# Fitting a minibinder to a NifU-like protein

The binder covers a largely hydrophobic patch on a NifU-like protein from Coxiellaceae, formed by the target's N-terminal tail, the helix after it, and a loop and helix further along the chain.

Target sequence: MNYSKEVLDCFFSVRHSGVLMREHSQIKRGEIGTRDQGYVCKLHVRYELDEIKEAKFQAYGSVLAISACEYVCRWLENKTFKDAKKLTAIHICEKLNLSACETYVALIIERLCKKTLKD

Starting minibinder, 94 residues: MTKEERAAKVREIYEKRMAELQAVDPNDKKGIVKVLKKFIKEVLAVLKGHPDRNLLAFLGEVVIKNAKEKLPDKEAKEVIKDVHTGINIVLANN

Predicted starting complex, target first:
Amino acid sequence: MNYSKEVLDCFFSVRHSGVLMREHSQIKRGEIGTRDQGYVCKLHVRYELDEIKEAKFQAYGSVLAISACEYVCRWLENKTFKDAKKLTAIHICEKLNLSACETYVALIIERLCKKTLKD
Amino acid sequence: MTKEERAAKVREIYEKRMAELQAVDPNDKKGIVKVLKKFIKEVLAVLKGHPDRNLLAFLGEVVIKNAKEKLPDKEAKEVIKDVHTGINIVLANN
């Protein structure tokens, strides 16, 4: 099999694809990548006080990017910003059982998450 | 068939065809091509009339990775051309 069970479980059961469009809600948004680079990943989080209540993503260009974004959205919900900022590429690699050649995705998505949660 | 049922079917096809591909003699290049073309055909049949960019991208990624890894350049290019052609037909009919 080319992808881990954990990658496939996220890819084939995406529940967090979309955008958060509420202009008056507390929403943080982040984006990484360009079409020229072959990927674009966007992450939106809605929060109340310091707790993430809802996370959505849009990811284009790879199975691994979609899987990692879905996993991260699942993990972020109900986290405080303090706990959410503890997310690392290592955490993503371990939970998705990524091979050595796949670790670049975890680094990209860690950066996306940190960009989204700053401020 | 719902979007969820189509995704489940594509995953079932993937697992079956990748197990079959694992069993093919690595030197049997015609056998490898045959399994990859079967995979392409089966997935595109599920997505006919119901294009799903994520599932089409999944099909393309799996086929291209396996073709480049397992086939000489000539056979790989033929299989990669087949998957791109099939994806474009599914997208064009919608």

At the start, binder helix 1 presents Val10, Arg11 and Tyr14, while helix 3 presents Asn54, Leu55, Phe58 and Glu61. Each round mutates the working design, the best so far, and residues belong to the binder unless marked as the target's. All structures and outcomes here are computed estimates that await experimental testing.

## Round 1

Does Arg11→Lys/Asn66→Ser compromise binding relative to the starting design?

Result: Yes, predicted binding weakens, and the start remains the working design.

Lys11 keeps the salt bridge to target Asp9 but loses arginine's packing against target Leu8 and Asp9, which may explain the decline. Ser66, on helix 3, only grazes target Met1.

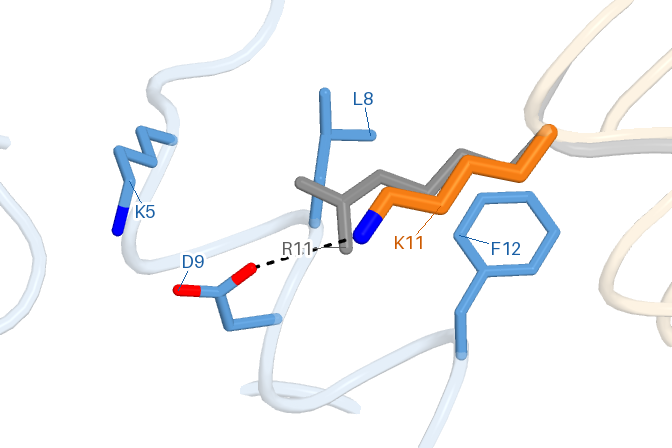
Arg11→Lys, with the old side chain gray, the new one orange, and target Lys5, Leu8, Asp9 and Phe12 blue. Dashes in these pictures mark polar contacts in a single prediction; a bond that most other predictions lack is treated as absent in the text.

## Round 2

May we ask whether Gln22→Asn/Leu55→Tyr is bad news for binding?

Result: No, the prediction is good news, and both mutations carry forward.

Leu55 lay against target Phe12; Tyr55 reaches target Phe11 too, plausibly because its ring suits this aromatic pair. Asn22, on helix 1, only brushes target Asn2, though it may contribute.

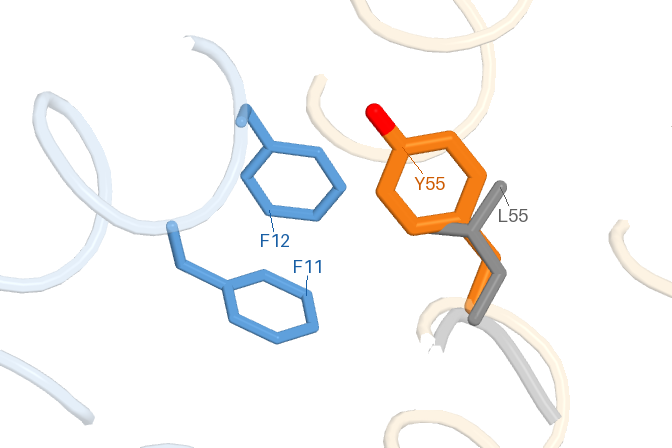
Leu55→Tyr beside target Phe11 and Phe12.

## Round 3

True or false: Ala7→Asn/Asn22→Leu would boost affinity.

Result: False; predicted affinity falls, so neither is kept.

Position 7, on helix 1, skims target Phe12 before and after, while Leu22 loses a faint contact with target Asn2. These small changes leave the decline unexplained.

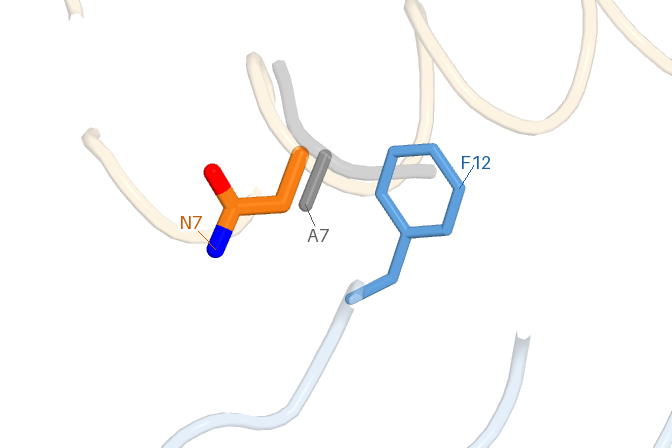
Ala7→Asn near target Phe12.

## Round 4

Frankly, is Arg11→His/Tyr55→Leu bad news for binding?

Result: Yes, modelled binding suffers badly, and the pair is dropped.

Leu55 still meets both target phenylalanines. The shorter, mostly neutral His11 retains target Phe12 but loses target Leu8 and the salt bridge, a likely cost. Tyr14 also loses its hydrogen bond to the backbone of target Tyr3.

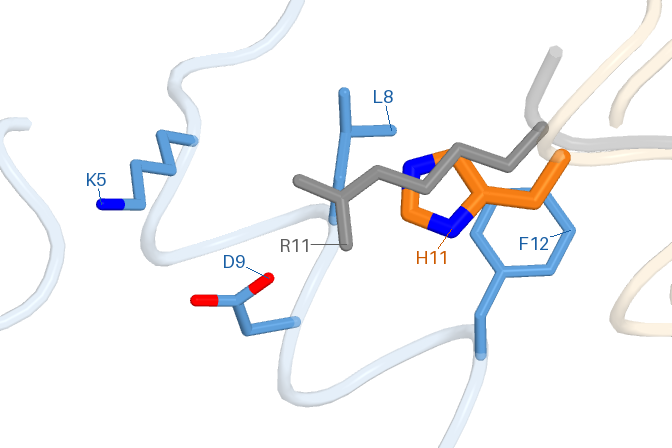
Arg11→His with target Leu8, Asp9 and Phe12.

## Round 5

Should we expect Asn54→Arg/Phe58→Trp to keep, gain or lose binding?

Result: A large loss is expected; the working design stands.

Arg54 extends asparagine's contact with target Phe11, bonding to its backbone and reaching target Val14 and Ile66. However, Trp58 loses phenylalanine's contacts with target Tyr3 and Leu8, and Glu61 leaves target Val63. Perhaps the bulkier pair unseats helix 3.

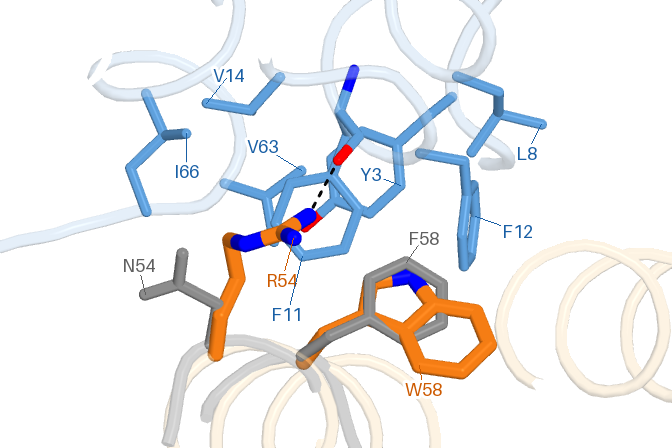
Asn54→Arg/Phe58→Trp among target Tyr3, Leu8, Phe11, Phe12 and Val63.

## Round 6

Does Arg11→Lys/Tyr14→His compromise the working design's binding?

Result: Yes, severely in the prediction, so both are discarded.

Arg11 paired with target Asp9, while Tyr14 touched target Leu8 and bonded to the backbone of target Tyr3. The variant cannot be placed reliably, so its contacts are unknown.

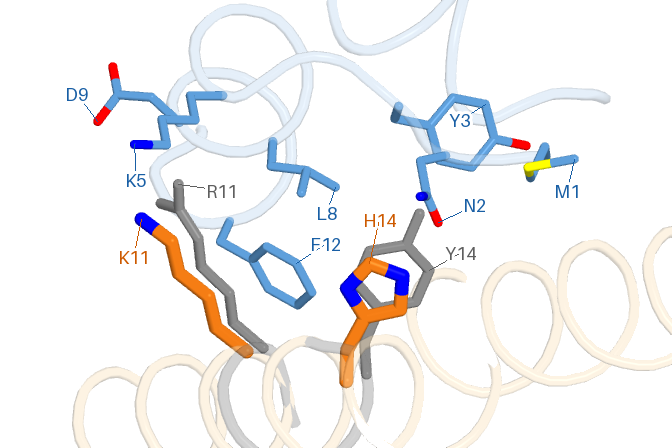
Arg11→Lys/Tyr14→His near target Tyr3, Leu8, Asp9 and Phe12.

## Round 7

Might Ala7→Val/Tyr14→Ser be bad news for the binder?

Result: Yes, predicted binding drops steeply, and neither carries forward.

No dependable bound structure emerges. Ala7 hardly touched target Phe12, but serine is probably too short to replace Tyr14 against target Tyr3 and Leu8.

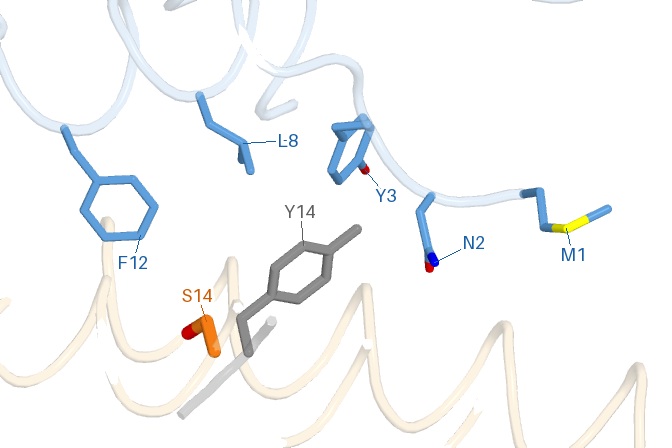
Tyr14→Ser beside target Tyr3 and Leu8.

## Round 8

True or false: Arg11→Tyr/Glu69→Leu would raise affinity.

Result: False; computed affinity falls sharply, and the pair is set aside.

Tyr11 retains target Leu8 and Phe12 but offers target Asp9 a hydrogen bond in place of a salt bridge. Leu69, on helix 3, meets target Met1 more fully than glutamate did, apparently without compensating.

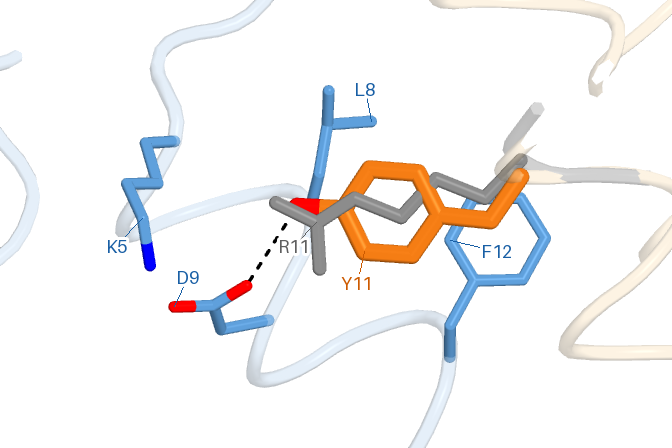
Arg11→Tyr with target Leu8, Asp9 and Phe12.

## Round 9

Plainly put, does Met18→Leu/Lys70→Glu hurt binding?

Result: Yes, predicted binding suffers greatly; the working design stays.

Met18 (helix 1) and Lys70 (helix 3) only grazed target Asn2 and Met1, respectively, and the variant has no trustworthy placement. The charge reversal could matter, but the contacts offer no explanation.

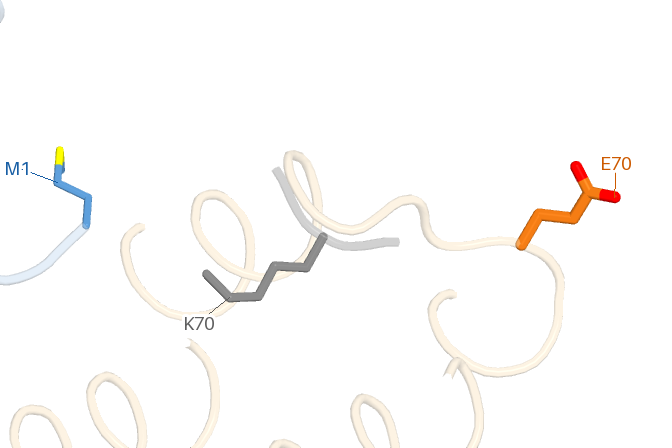
Lys70→Glu near target Met1, with the variant overlaid on the earlier design's pose.

## Round 10

Is Asn54→Tyr/Glu61→Val likely to keep, gain or lose binding?

Result: It is predicted to lose heavily and is not kept.

Tyr54 adds packing against target Val14 and Ile66 and a hydrogen bond to target Ser17. Nonpolar Val61 forfeits glutamate's hydrogen bonds to target Tyr3 and the target's Val63 backbone, which may outweigh those gains.

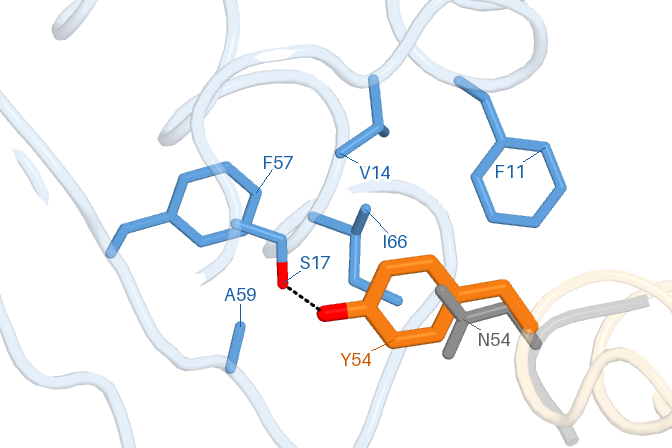
Asn54→Tyr among target Phe11, Val14, Ser17 and Ile66.

## Round 11

Does Arg11→Lys/Asn22→Phe compromise binding?

Result: Yes, modelled binding is far weaker, so both are dropped.

Lys11 again keeps the salt bridge but loses target Leu8, suggesting that charge alone cannot replace arginine. Phe22 finds no lasting contact, and Glu61 loses its bond to the backbone of target Val63.

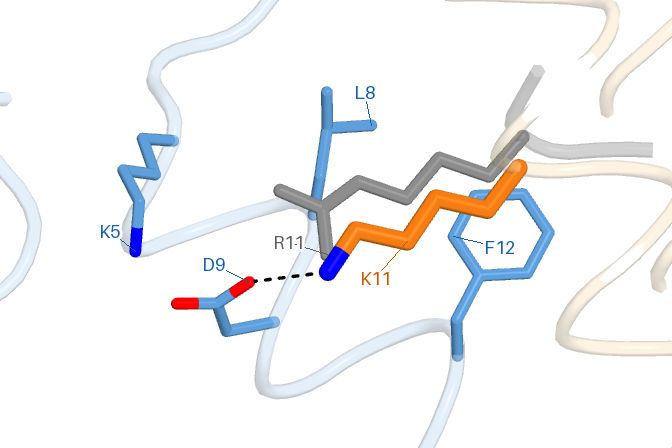
Arg11→Lys beside target Leu8, Asp9 and Phe12.

## Round 12

May we ask whether Glu15→Arg/Tyr55→Leu spells trouble for binding?

Result: Yes, the predicted loss is large, and the working design holds.

Leu55 keeps target Phe12 but gives up target Phe11, plausibly covering too little aromatic surface. Arg15, on helix 1, loses glutamate's light touch on target Leu8, and Glu61's bond to target Val63 disappears again.

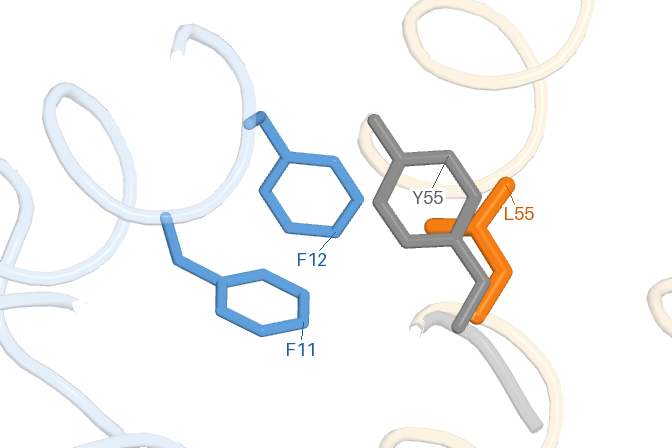
Tyr55→Leu beside target Phe11 and Phe12.

## Round 13

True or false: Ala57→Leu/Asn66→Glu would boost affinity.

Result: True, predicted affinity rises, and both join the working design.

Ala57, on helix 3, had no stable contact; the longer leucine reaches target Gly61, Ser62 and Val63. Glu66 hydrogen-bonds to the backbone of target Met1, which asparagine only brushed. Either addition could be responsible.

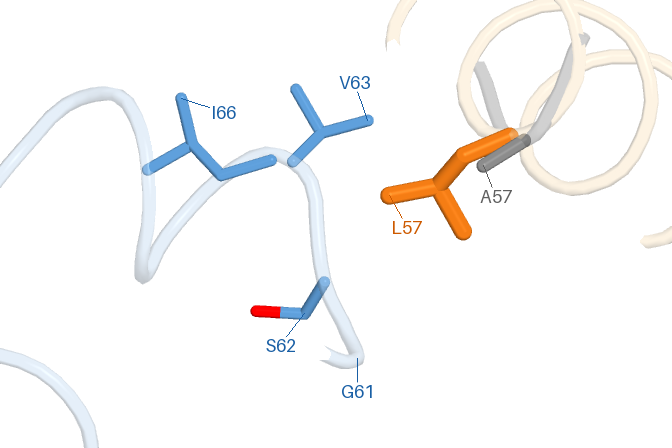
Ala57→Leu near target Gly61, Ser62, Val63 and Ile66.

## Round 14

Honestly, is Val62→Ala/Glu69→Thr bad news for binding?

Result: No, the prediction is about level; the working design is unchanged.

Position 62, on helix 3, skims target Tyr3 either way. Thr69 loses glutamate's bond to the backbone of target Met1, but Lys65 gains one and Met18 settles against target Asn2, possibly compensating.

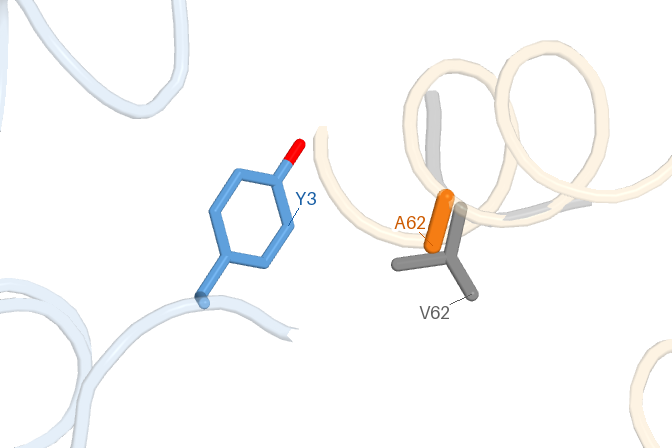
Val62→Ala near target Tyr3.

## Round 15

Would you expect Val10→Tyr/Glu61→Leu to keep, gain or lose binding?

Result: A steep loss is predicted, and neither is retained.

The variant's placement is uncertain. Tyrosine might crowd target Phe12, where Val10 rested, and leucine's side chain cannot make Glu61's hydrogen bonds to target Tyr3 and Val63.

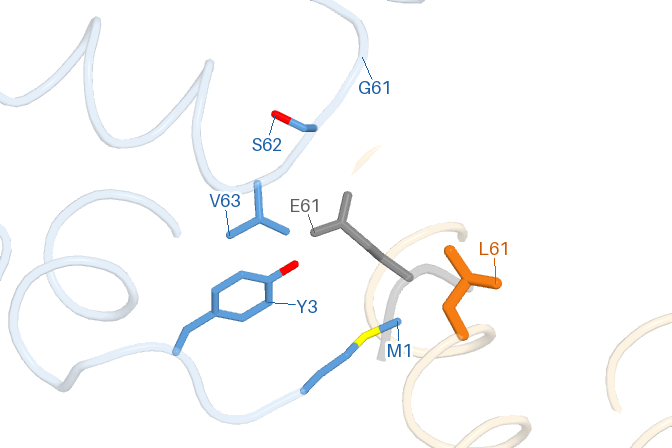
Glu61→Leu near target Tyr3, Ser62 and Val63.

## Round 16

Does Arg11→Phe/Lys65→Ile compromise the working design's binding?

Result: Yes, computed binding falls far, so the pair is discarded.

Arg11 paired with target Asp9, and Lys65, on helix 3, lay against target Met1. No reliable complex shows the new contacts, but phenylalanine cannot form that salt bridge.

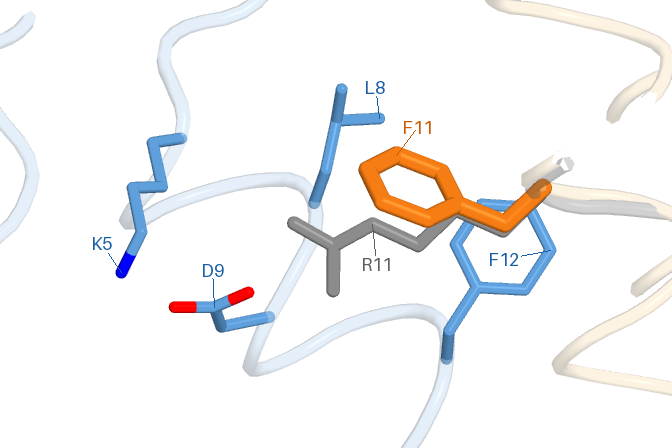
Arg11→Phe with target Leu8, Asp9 and Phe12.

## Round 17

Might Ile64→Thr/Val90→Leu be bad news for binding?

Result: No, predicted binding improves, and both carry forward.

Neither position 64 (helix 3) nor 90 (helix 4) contacts the target consistently, before or after. A change in the binder's internal packing is possible, but the contacts do not explain the gain.

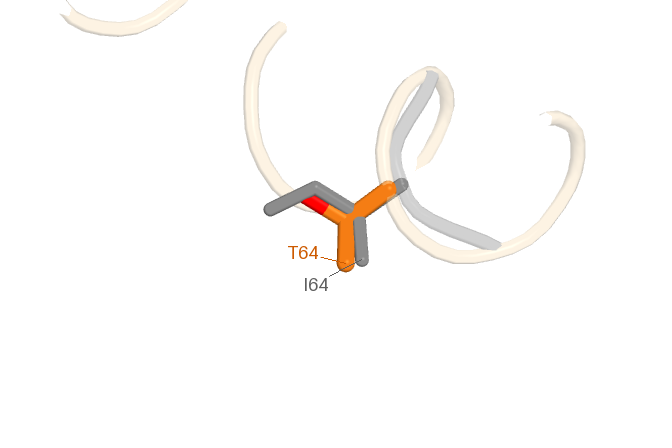
Ile64→Thr, with no target residue close enough to draw.

## Round 18

Should we expect Tyr55→Leu/Leu57→Ala to keep, gain or lose binding?

Result: A large loss is expected, so Tyr55 and Leu57 remain.

Leu55 holds target Phe12 but releases target Phe11, and Ala57 no longer reaches target Gly61, Ser62 or Val63. This double reversal supports the larger side chains as a pair, without separating their contributions.

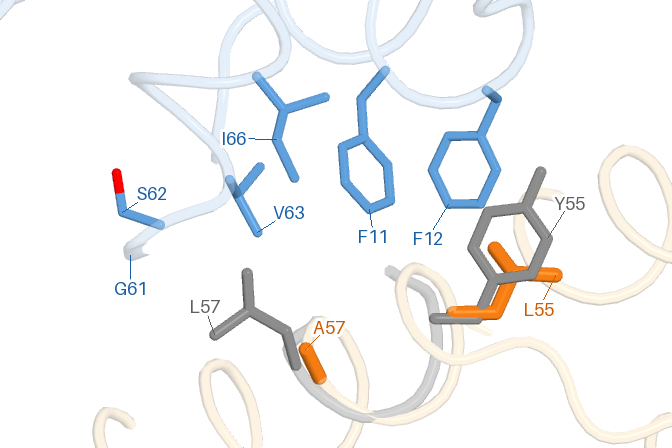
Tyr55→Leu/Leu57→Ala with target Phe11, Phe12, Gly61, Ser62 and Val63.

## What this target wants

The best design comes from round 17. It carries Gln22→Asn/Leu55→Tyr/Ala57→Leu/Ile64→Thr/Asn66→Glu/Val90→Leu and is predicted to bind far better than the start, with a confidently modelled interface.

Final sequence: MTKEERAAKVREIYEKRMAELNAVDPNDKKGIVKVLKKFIKEVLAVLKGHPDRNYLLFLGEVVTKEAKEKLPDKEAKEVIKDVHTGINILLANN

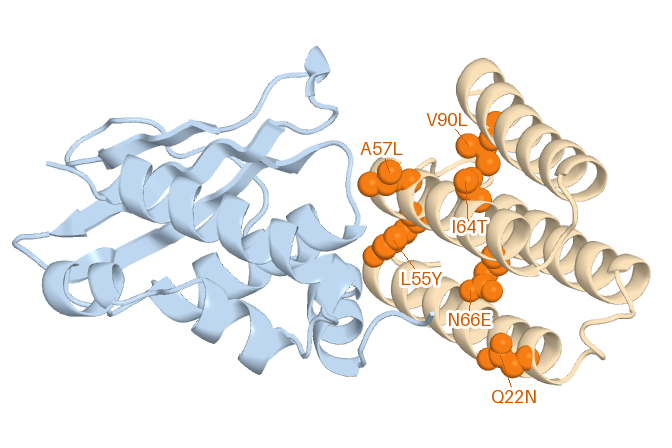
The final complex, with the target pale blue, the binder pale orange, and side chains that differ from the start as orange spheres.

The predictions favor broad hydrophobic coverage. Aromatic Phe58 spans target Tyr3, Leu8, Phe11, Phe12 and Val63, while Tyr55 covers both phenylalanines and aliphatic Leu57 reaches target Gly61 through Val63. Around them, compact Val10 meets target Phe12, Tyr14's ring meets target Leu8, and Asn54 meets target Phe11.

They also favor specific polar partners: arginine at 11, combining packing with a salt bridge to target Asp9, and glutamate at 61, hydrogen-bonding to target Tyr3 and the target's Val63 backbone. Lys65 and Glu69 hold target Met1, although that edge appears more adaptable.

Because mutations came in pairs, single-residue preferences remain inferences. On that basis, the predictions argue against replacing Arg11, even with lysine, shrinking positions 14, 55 or 57, making 61 hydrophobic, or gaining contacts at 54 while sacrificing those of Phe58 or Glu61.